# Designing a minibinder for a Streptomyces immunity protein

The target is a contact-dependent growth inhibition system immunity protein from an unclassified Streptomyces.

Target sequence: MNDLELSLEQIEGAPWPAPSDDDTRLVRTAHALRREPIGALDAEGLRLLISQDIGLDMLVPRAVTLLREDPLAEGDHYPGDLLGAVLEVPVDFWTRHRDLAAEVEQIAASVPPEDLFTPLPERIALFRTAVNR

Starting binder: MRRYRLSRTARRLMEKSPELKRLAEALMERLGEEEAFRALNEAAHVMEKKYPKIPEEEAYFNALRVVFEELGMGELFEEVAEEVER

Co-folded model of the target and the binder:
């Protein structure tokens, strides 16, 4: 958290090769976001990077901070798409970060069922199954 | 929660691709706007997750197929896609 003014590129110390003109918009955007200060990433930036398994150790805690304030925080896709991306983080991350998994469970449990639309109920169920292994 | 709006990604792709726009409009006619928007928005996620390195128009089309198959509507998707085939 002391590194909010640093980018993932700076923290990881390993610049990625420059994207080519043939790279997709998604790949080019991920490269650009990796160079932004972590503290400047909004819900969409976090959603995109987390969904691509980029920078999880730094970004999942940031996402949890936003989700505590608004469990249905929305990037570019739908209400709750940030939570949706977090719920799909590989189980290996959760076994290494059980405190964060507990926070995500509490956040998911806090959402009234009438506010959970596809795909969130299924992703919550899959997350719970994965974490309890 | 409020009515779904069409995601920024889905709107952008439809503006760039008349074929995707015709497909999305036909799916909206068959399902109604709300249900179609949920599928179209989920396809934006699936595109990023499953097809991050292929061209977006192809990726989104493939993602829509996946979403509709998961909904049990794979035959509907293929019928509509054939009707609007580019």
């Amino acid at each position: 958290m002391n590194d909010l003014e640093l980018s993932l590129e700076q923290i990881e110390g390993a610049p990625w090769p420059a994207p080519s003109d043939d790279d997709t918009r998604l790949v080019r955007t991920a490269h650009a976001l990796r160079r932004e200060p972590i503290g400047a990433l909004d819900a969409e930036g976090l959603r995109l990077l987390i969904s691509q398994d980029i920078g999880l150790d730094m970004l999942v805690p940031r996402a949890v901070t936003l989700l505590r304030e608004d469990p249905l925080a929305e990037g570019d896709h739908y209400p709750g798409d940030l939570l949706g991306a977090v719920l799909e983080v590989p189980v290996d991350f959760w076994t290494r970060h059980r405190d964060l998994a507990a926070e995500v469970e509490q956040i998911a449990a806090s959402v009234p069922p009438e506010d959970l639309f596809t795909p969130l109920p299924e992703r919550i169920a899959l997350f719970r199954t994965a974490v309890n292994r | 929660m409020r009515r779904y709006r069409l995601s920024r990604t889905a709107r952008r792709l439809m503006e760039k691709s008349p074929e995707l726009k015709r497909l999305a409009e036909a799916l909206m006619e068959r399902l109604g706007e709300e249900e179609a928007f949920r599928a179209l928005n989920e396809a934006a996620h699936v595109m990023e997750k499953k097809y991050p390195k292929i061209p977006e128009e192809e990726a989104y089309f493939n993602a829509l197929r996946v979403v509709f198959e998961e909904l049990g509507m794979g035959e509907l998707f293929e019928e509509v896609a054939e009707e609007v085939e580019r």

All structures here are modelled, and every outcome is a prediction drawn from them rather than a measurement.

## Around target Arg25 and His77

Q: How does E56Y, in the binder's fourth helix, compare with the starting design?

A: It ranks far worse, so the start remains the incumbent, the best design so far. Binder Glu56 lies against target Arg25, whereas the tyrosine variant cannot be placed reliably on the target. An acid probably suits this positive neighbour better than a bulky, neutral ring.

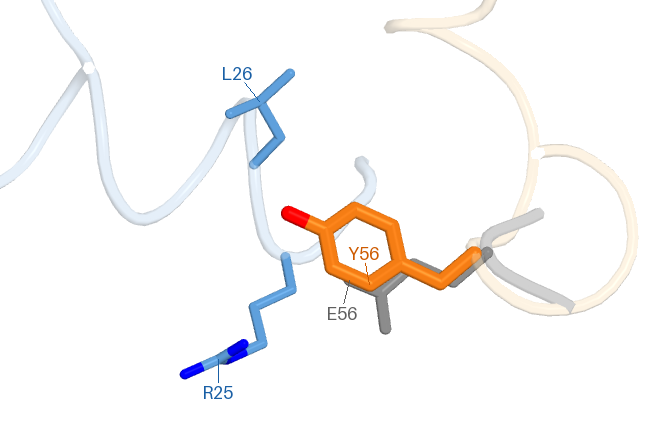
E56Y is shown near target Arg25 and Leu26, with the old side chain gray, the new one orange and target residues blue. Throughout, dashed lines are the polar contacts of just the one model drawn; the text counts only contacts that most of the models share.

Q: What does T9N/E48N, in the first and third helices, do?

A: This variant ranks far worse. In the incumbent, binder Thr9 rests on target His77, while binder Glu48 touches target Leu26, forms a salt bridge with Arg47 and hydrogen-bonds to Gln52 and His77. With the asparagines, no dependable complex emerges. Losing the reach and charge of Glu48 is a plausible cause, though neither substitution is isolated.

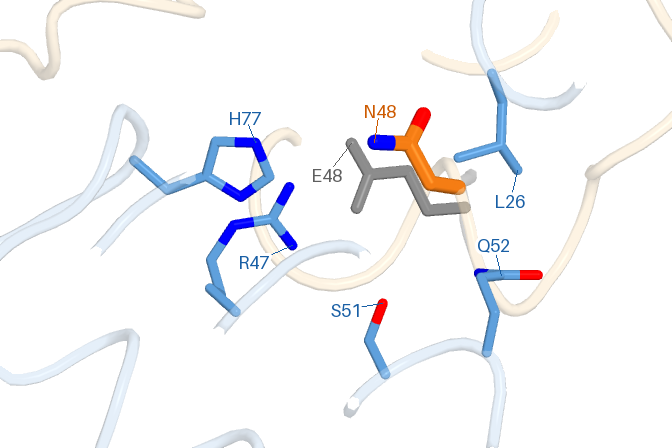
E48N is shown among target Leu26, Arg47, Ser51, Gln52 and His77.

Q: How does R5K/R12W, in the opening loop and first helix, fare?

A: It ranks about the same and is not kept. Binder Arg5 has no stable partner, but Lys5 forms a salt bridge with target Glu74. Binder Trp12 preserves Arg12's contact with target Arg25 without the like charge, and binder Arg2 reaches target Asp70 and Leu72. These apparent gains leave the tie unexplained.

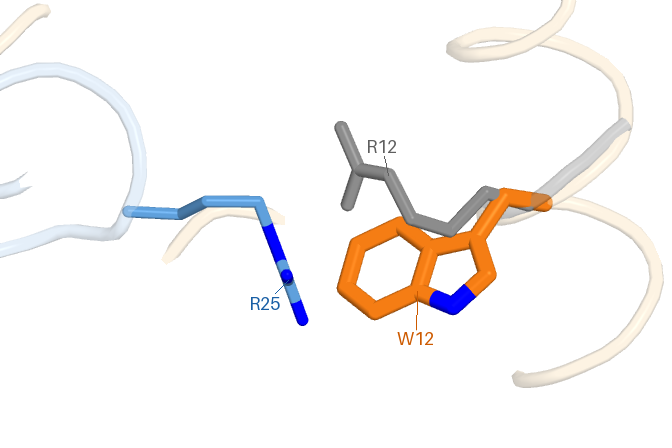
R12W is shown beside target Arg25.

Q: What about N41L/K53R, in the third helix and the following loop?

A: The ranking is essentially unchanged, and the incumbent stays. Both original residues only graze the target. Binder Leu41 now packs against target His77 and binder Arg53 against target Val27, but the backbone hydrogen bond between binder Arg8 and target Asp76 disappears. The gains and the loss may cancel.

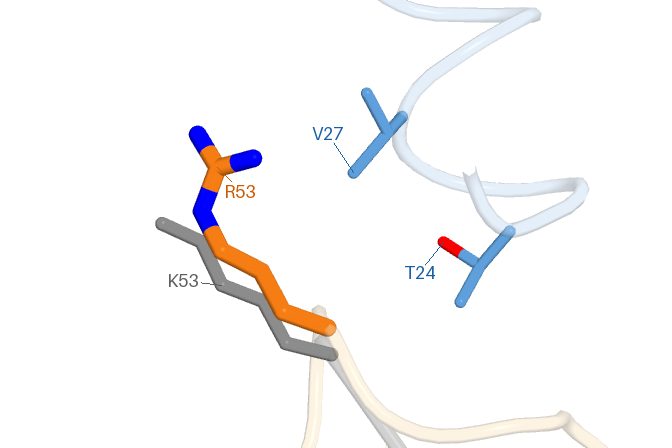
K53R is shown with target Thr24 and Val27.

## The target loop from Glu74 to Pro79

Q: What happens with R5H alone, in the opening loop?

A: It ranks far better and becomes the incumbent. Unlike Arg5, binder His5 hydrogen-bonds to target Glu74 and lies against Pro79. Binder Arg2 also engages target Asp70 and Leu72. The Lys5 variant reaches Glu74 and recruits Arg2 too, so the ring's fit against proline may be the difference, although R12W clouds that comparison.

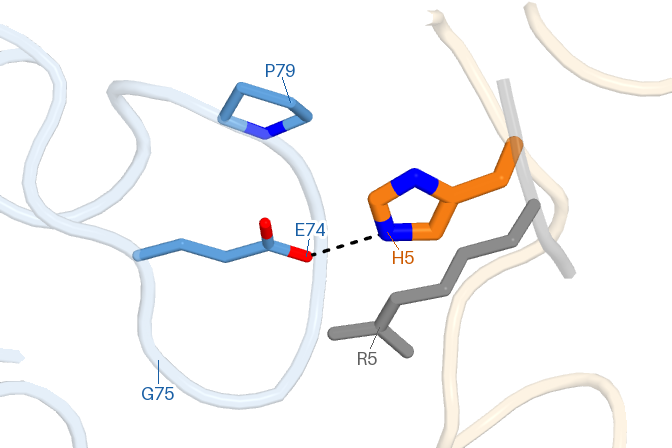
R5H is shown with target Glu74, Gly75 and Pro79.

Q: With His5 in place, how does A44G in the third helix compare?

A: The variant ranks far worse. Binder Ala44 sits against target His77, which glycine hardly reaches. Binder Thr9 and Glu48 gain contacts, while Arg2 and Tyr4 lose some. The alanine methyl probably fills a small space beside the histidine, and glycine may also loosen the helix.

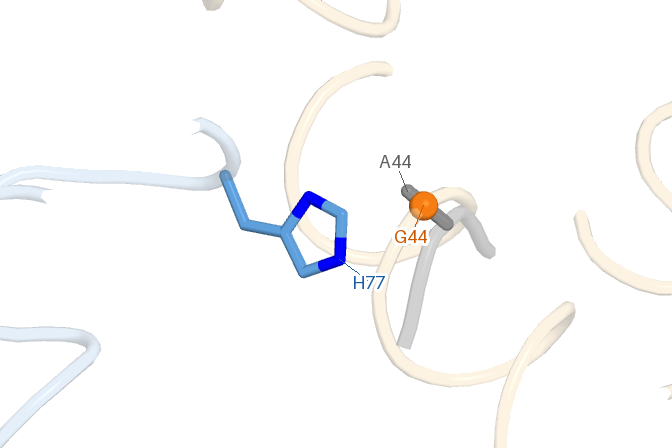
A44G is shown next to target His77.

## The binder's amino terminus and first helix

Q: Where does R2F/R38Q, in the opening loop and third helix, land?

A: It ranks far worse than the incumbent. Binder Arg2 forms a salt bridge with target Asp70, hydrogen-bonds to the Leu72 backbone and touches Leu72 and Pro79. Phe2 offers only packing, against target Pro79 and Phe117. Binder Gln38 improves on Arg38's glancing contact, meeting target Phe117 and hydrogen-bonding to Thr118, but the lost polar contacts of Arg2 may matter more.

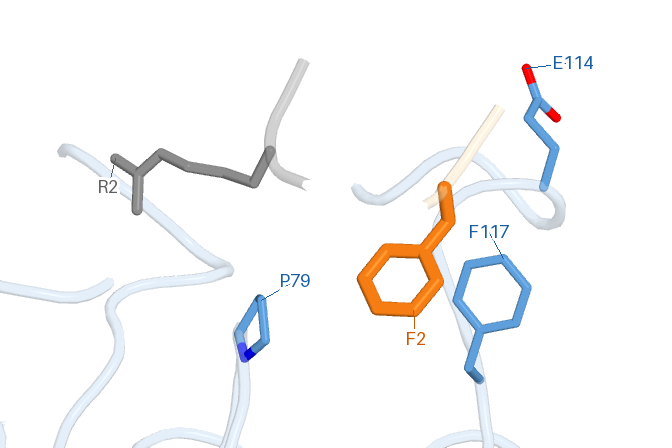
R2F is shown with target Pro79, Glu114 and Phe117, with the old binder laid onto the new pose.

Q: What follows from R2Q/E48Y, in the same two segments?

A: The pair ranks far worse, with no trustworthy placement on the target. It removes the charges that pair binder Arg2 with target Asp70 and binder Glu48 with target Arg47. Either loss, or the bulk of tyrosine, could be responsible.

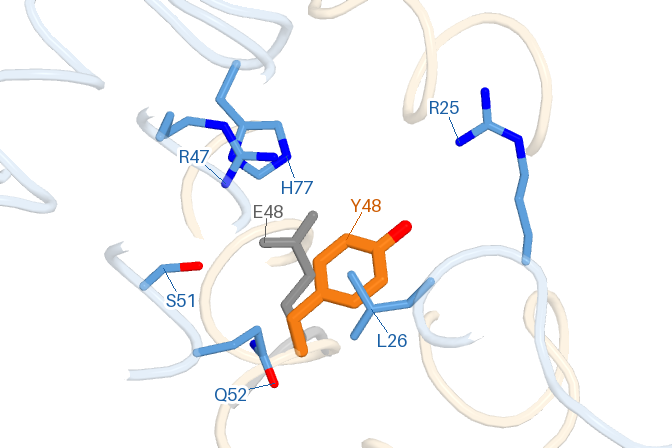
E48Y is shown with target Arg25, Leu26, Arg47, Ser51, Gln52 and His77, with the variant laid onto the earlier design's pose.

Q: How do the loop substitutions R2L/K53L fare?

A: Together they rank far worse. Binder Leu2 keeps none of Arg2's contacts, and position 53 merely brushes the target before and after. Binder Arg3 now meets target Phe117, and binder Glu56 meets target Arg25. Losing Arg2 is the likelier cause in this pose, though it is not changed alone.

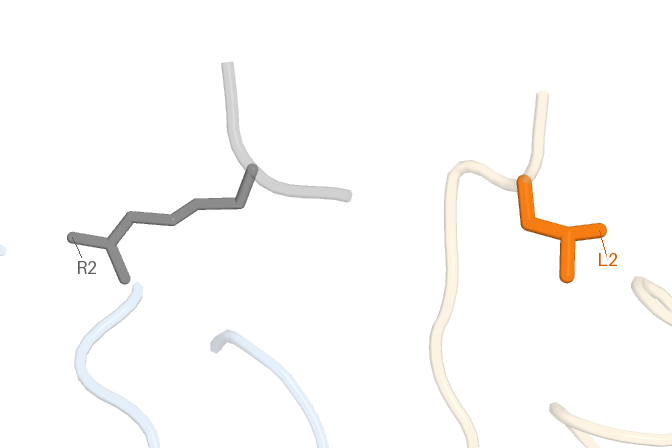
R2L is shown with the old binder laid onto the new pose and no target residue close enough to draw.

Q: What is the effect of R12N in the first helix?

A: It ranks worse. Binder Arg12 lies against target Arg25 despite their shared charge, and the shorter asparagine loses touch. Binder Glu56 gains a salt bridge to that arginine without rescuing the result. Since the Trp12 variant keeps the packing and ties, reach may matter more here than charge.

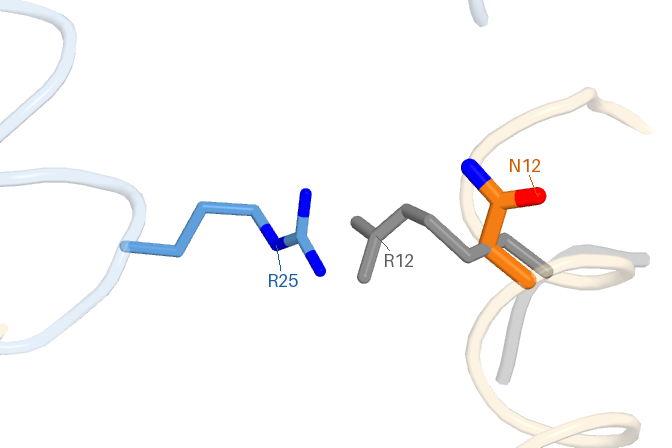
R12N is shown beside target Arg25.

Q: And R12G/E48P, in the first and third helices?

A: This combination ranks far worse and yields no reliable pose. Glycine removes the side chain that meets target Arg25, and proline removes the acid that pairs with target Arg47. Both also tend to destabilize helices, so the fold itself may suffer.

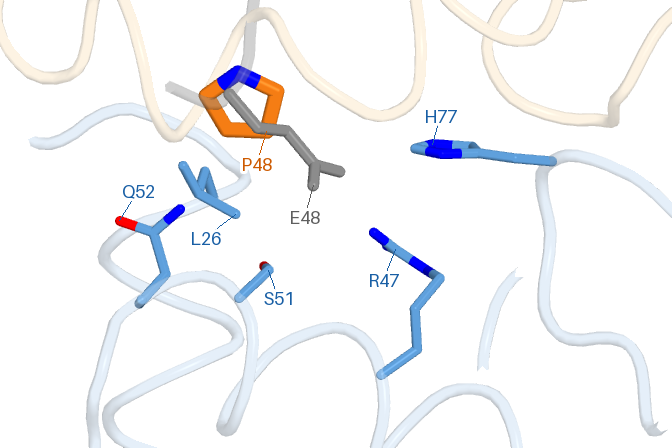
E48P is shown with target Leu26, Arg47, Ser51, Gln52 and His77, with the variant laid onto the earlier design's pose.

## The binder's third helix and its surroundings

Q: How does N41Y/E42Y, in the third helix, compare?

A: It ranks better and is carried forward with His5. Where Asn41 only skims the surface, binder Tyr41 settles against target Tyr78, Pro79 and Phe117. Binder Tyr42 trades Glu42's salt bridge with target Arg123 for packing against Thr118.

The pose shifts: binder His45 meets target Pro119 and binder Lys49 pairs with target Glu88, while binder Arg2 and Tyr4 lose contacts. Covering a largely nonpolar patch with rings plausibly explains the gain, but neither tyrosine can be credited alone.

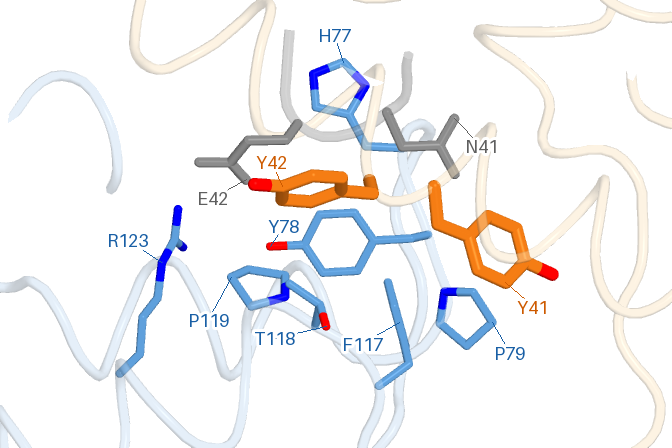
N41Y/E42Y is shown with target His77, Tyr78, Pro79, Phe117, Thr118, Pro119 and Arg123.

Q: What does E34D/L71A, in the third and fourth helices, do?

A: The variant ranks better and takes over as incumbent. Neither position has a lasting target contact before or after. Elsewhere, binder Arg8 gains a hydrogen bond to the target Glu74 backbone, and binder Glu48 touches target Leu26 and bonds to Ser51. Binder Lys49 is also no longer near the like charge of target Arg123. The effect appears indirect, and the contacts do not reveal how it arises.

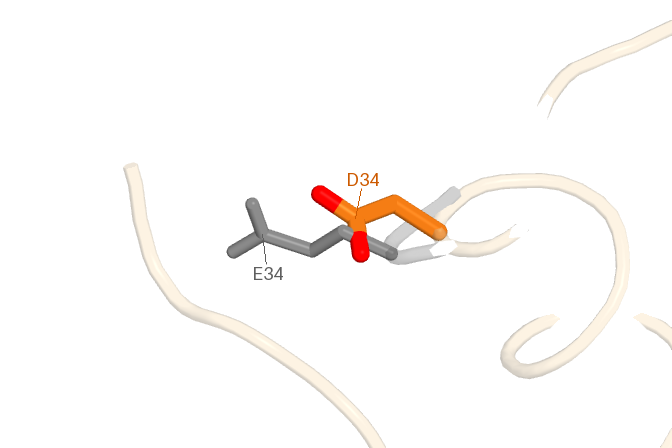
E34D is shown with no target residue close enough to draw.

## Facing target Asp76 and His77

Q: How does A44G fare on this incumbent?

A: It ranks far worse. Binder Gly44 makes a backbone hydrogen bond to target His77 in place of alanine's packing. Binder Ser7 loses its bond to that histidine's backbone, and binder Glu48 its bond to target Ser51. The new bond apparently cannot replace the methyl group.

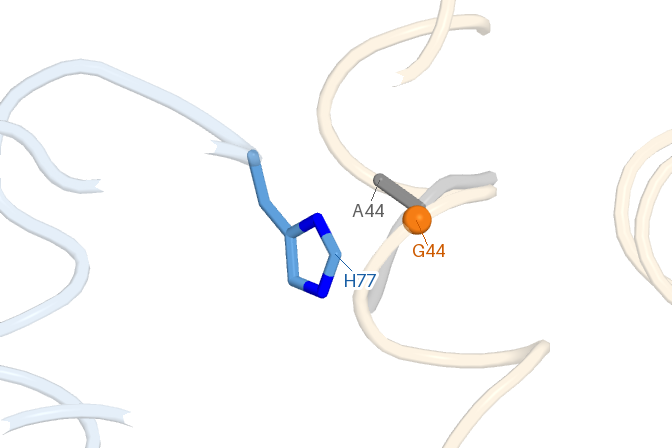
A44G is shown facing target His77.

Q: What happens with A44G/K53Q, which adds a change in the following loop?

A: This too ranks far worse. Binder Gln53, like lysine, only grazes target Thr24. Binder Gly44 scarcely reaches target His77, and binder Ser7 again loses its hydrogen bond. Judging by the single substitution, glycine is enough to explain the drop.

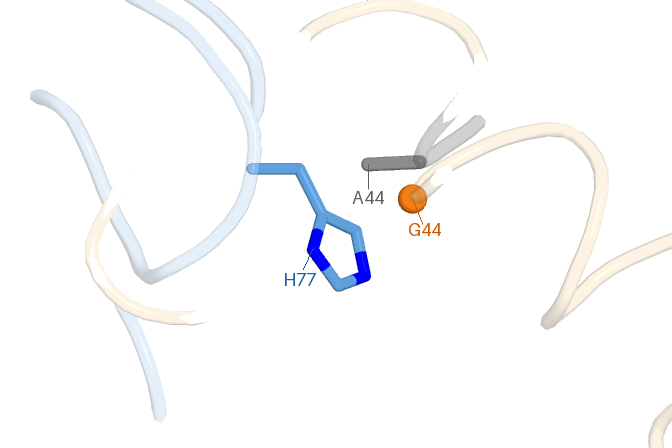
The A44G substitution of A44G/K53Q is shown with target His77.

Q: What about A44G/I54L, which alters the neighbouring loop position?

A: Again the variant ranks far worse. Binder Leu54 gives up isoleucine's faint contact with target Thr24, and binder Gly44 hardly meets target His77. Binder Ser7 and Glu48 lose the same hydrogen bonds as with A44G alone, which points to glycine as the main cause.

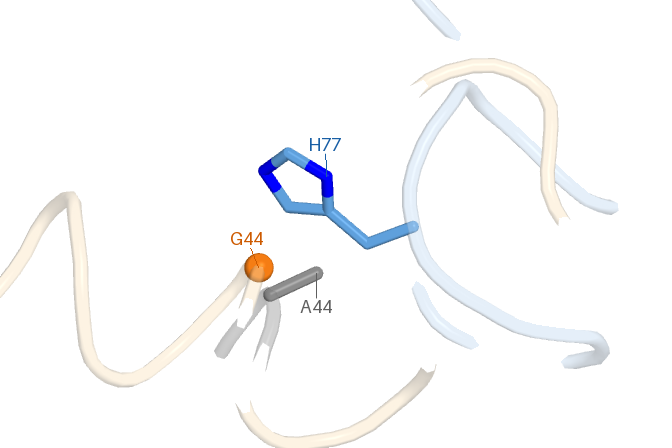
The A44G substitution of A44G/I54L is shown with target His77.

Q: How does T9L/R38N, in the first and third helices, compare?

A: It ranks worse, and the incumbent stands. Binder Leu9 keeps the packing against target His77 and the backbone bond to Asp76, but lacks threonine's hydroxyl and its hydrogen bonds to both. Binder Arg8 and Glu48 also lose bonds to this loop. Binder Asn38 hydrogen-bonds to target Thr118, where Arg38 only brushes Phe117, but this probably does not offset the disrupted network.

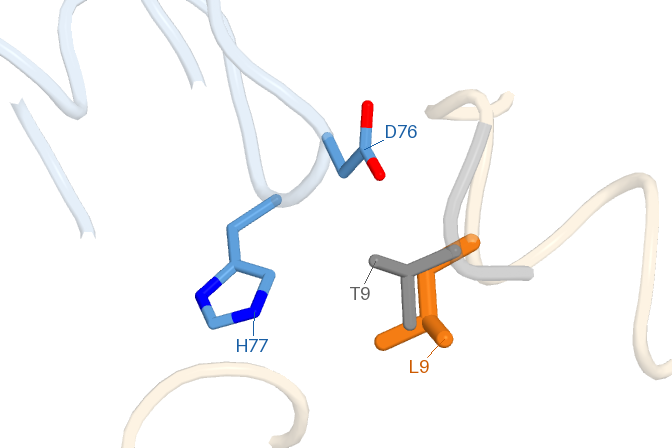
T9L is shown with target Asp76 and His77.

## What this target wants

The best design carries R5H/E34D/N41Y/E42Y/L71A. It ranks far better than the start, and its interface is predicted with confidence.

Final sequence: MRRYHLSRTARRLMEKSPELKRLAEALMERLGEDEAFRALYYAAHVMEKKYPKIPEEEAYFNALRVVFEEAGMGELFEEVAEEVER

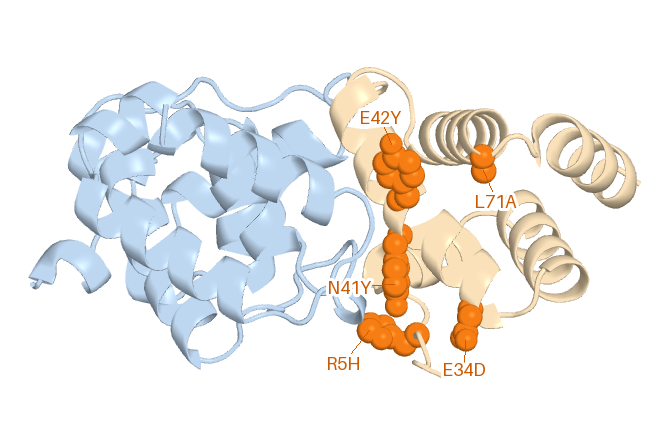
The whole final complex is shown with the target pale blue, the binder pale orange and side chains that differ from the start as orange spheres.

The predictions favor a binder that surrounds the target loop from Glu74 to Pro79. The clearest evidence supports a polar ring, histidine, at binder position 5 and alanine at position 44 against target His77. Binder Ser7 and Thr9 supply small hydrogen-bonding side chains, and binder Arg8 pairs with target Asp76.

On one flank, the predictions favor tyrosines at binder positions 41 and 42, tested only together, over target Tyr78, Pro79, Phe117 and Thr118. On the other, they favor acids at binder positions 48 and 56, facing target Arg47 and Arg25, and a side chain at position 12 long enough to reach Arg25. Binder Asp34 and Ala71 appear to help indirectly as a pair.

The predictions argue against glycine at binder position 44, tyrosine at 56 and a short residue at 12. Every variant that replaces binder Thr9, Glu48 or, in the earlier pose, Arg2 also ranks worse or far worse, though always alongside another substitution.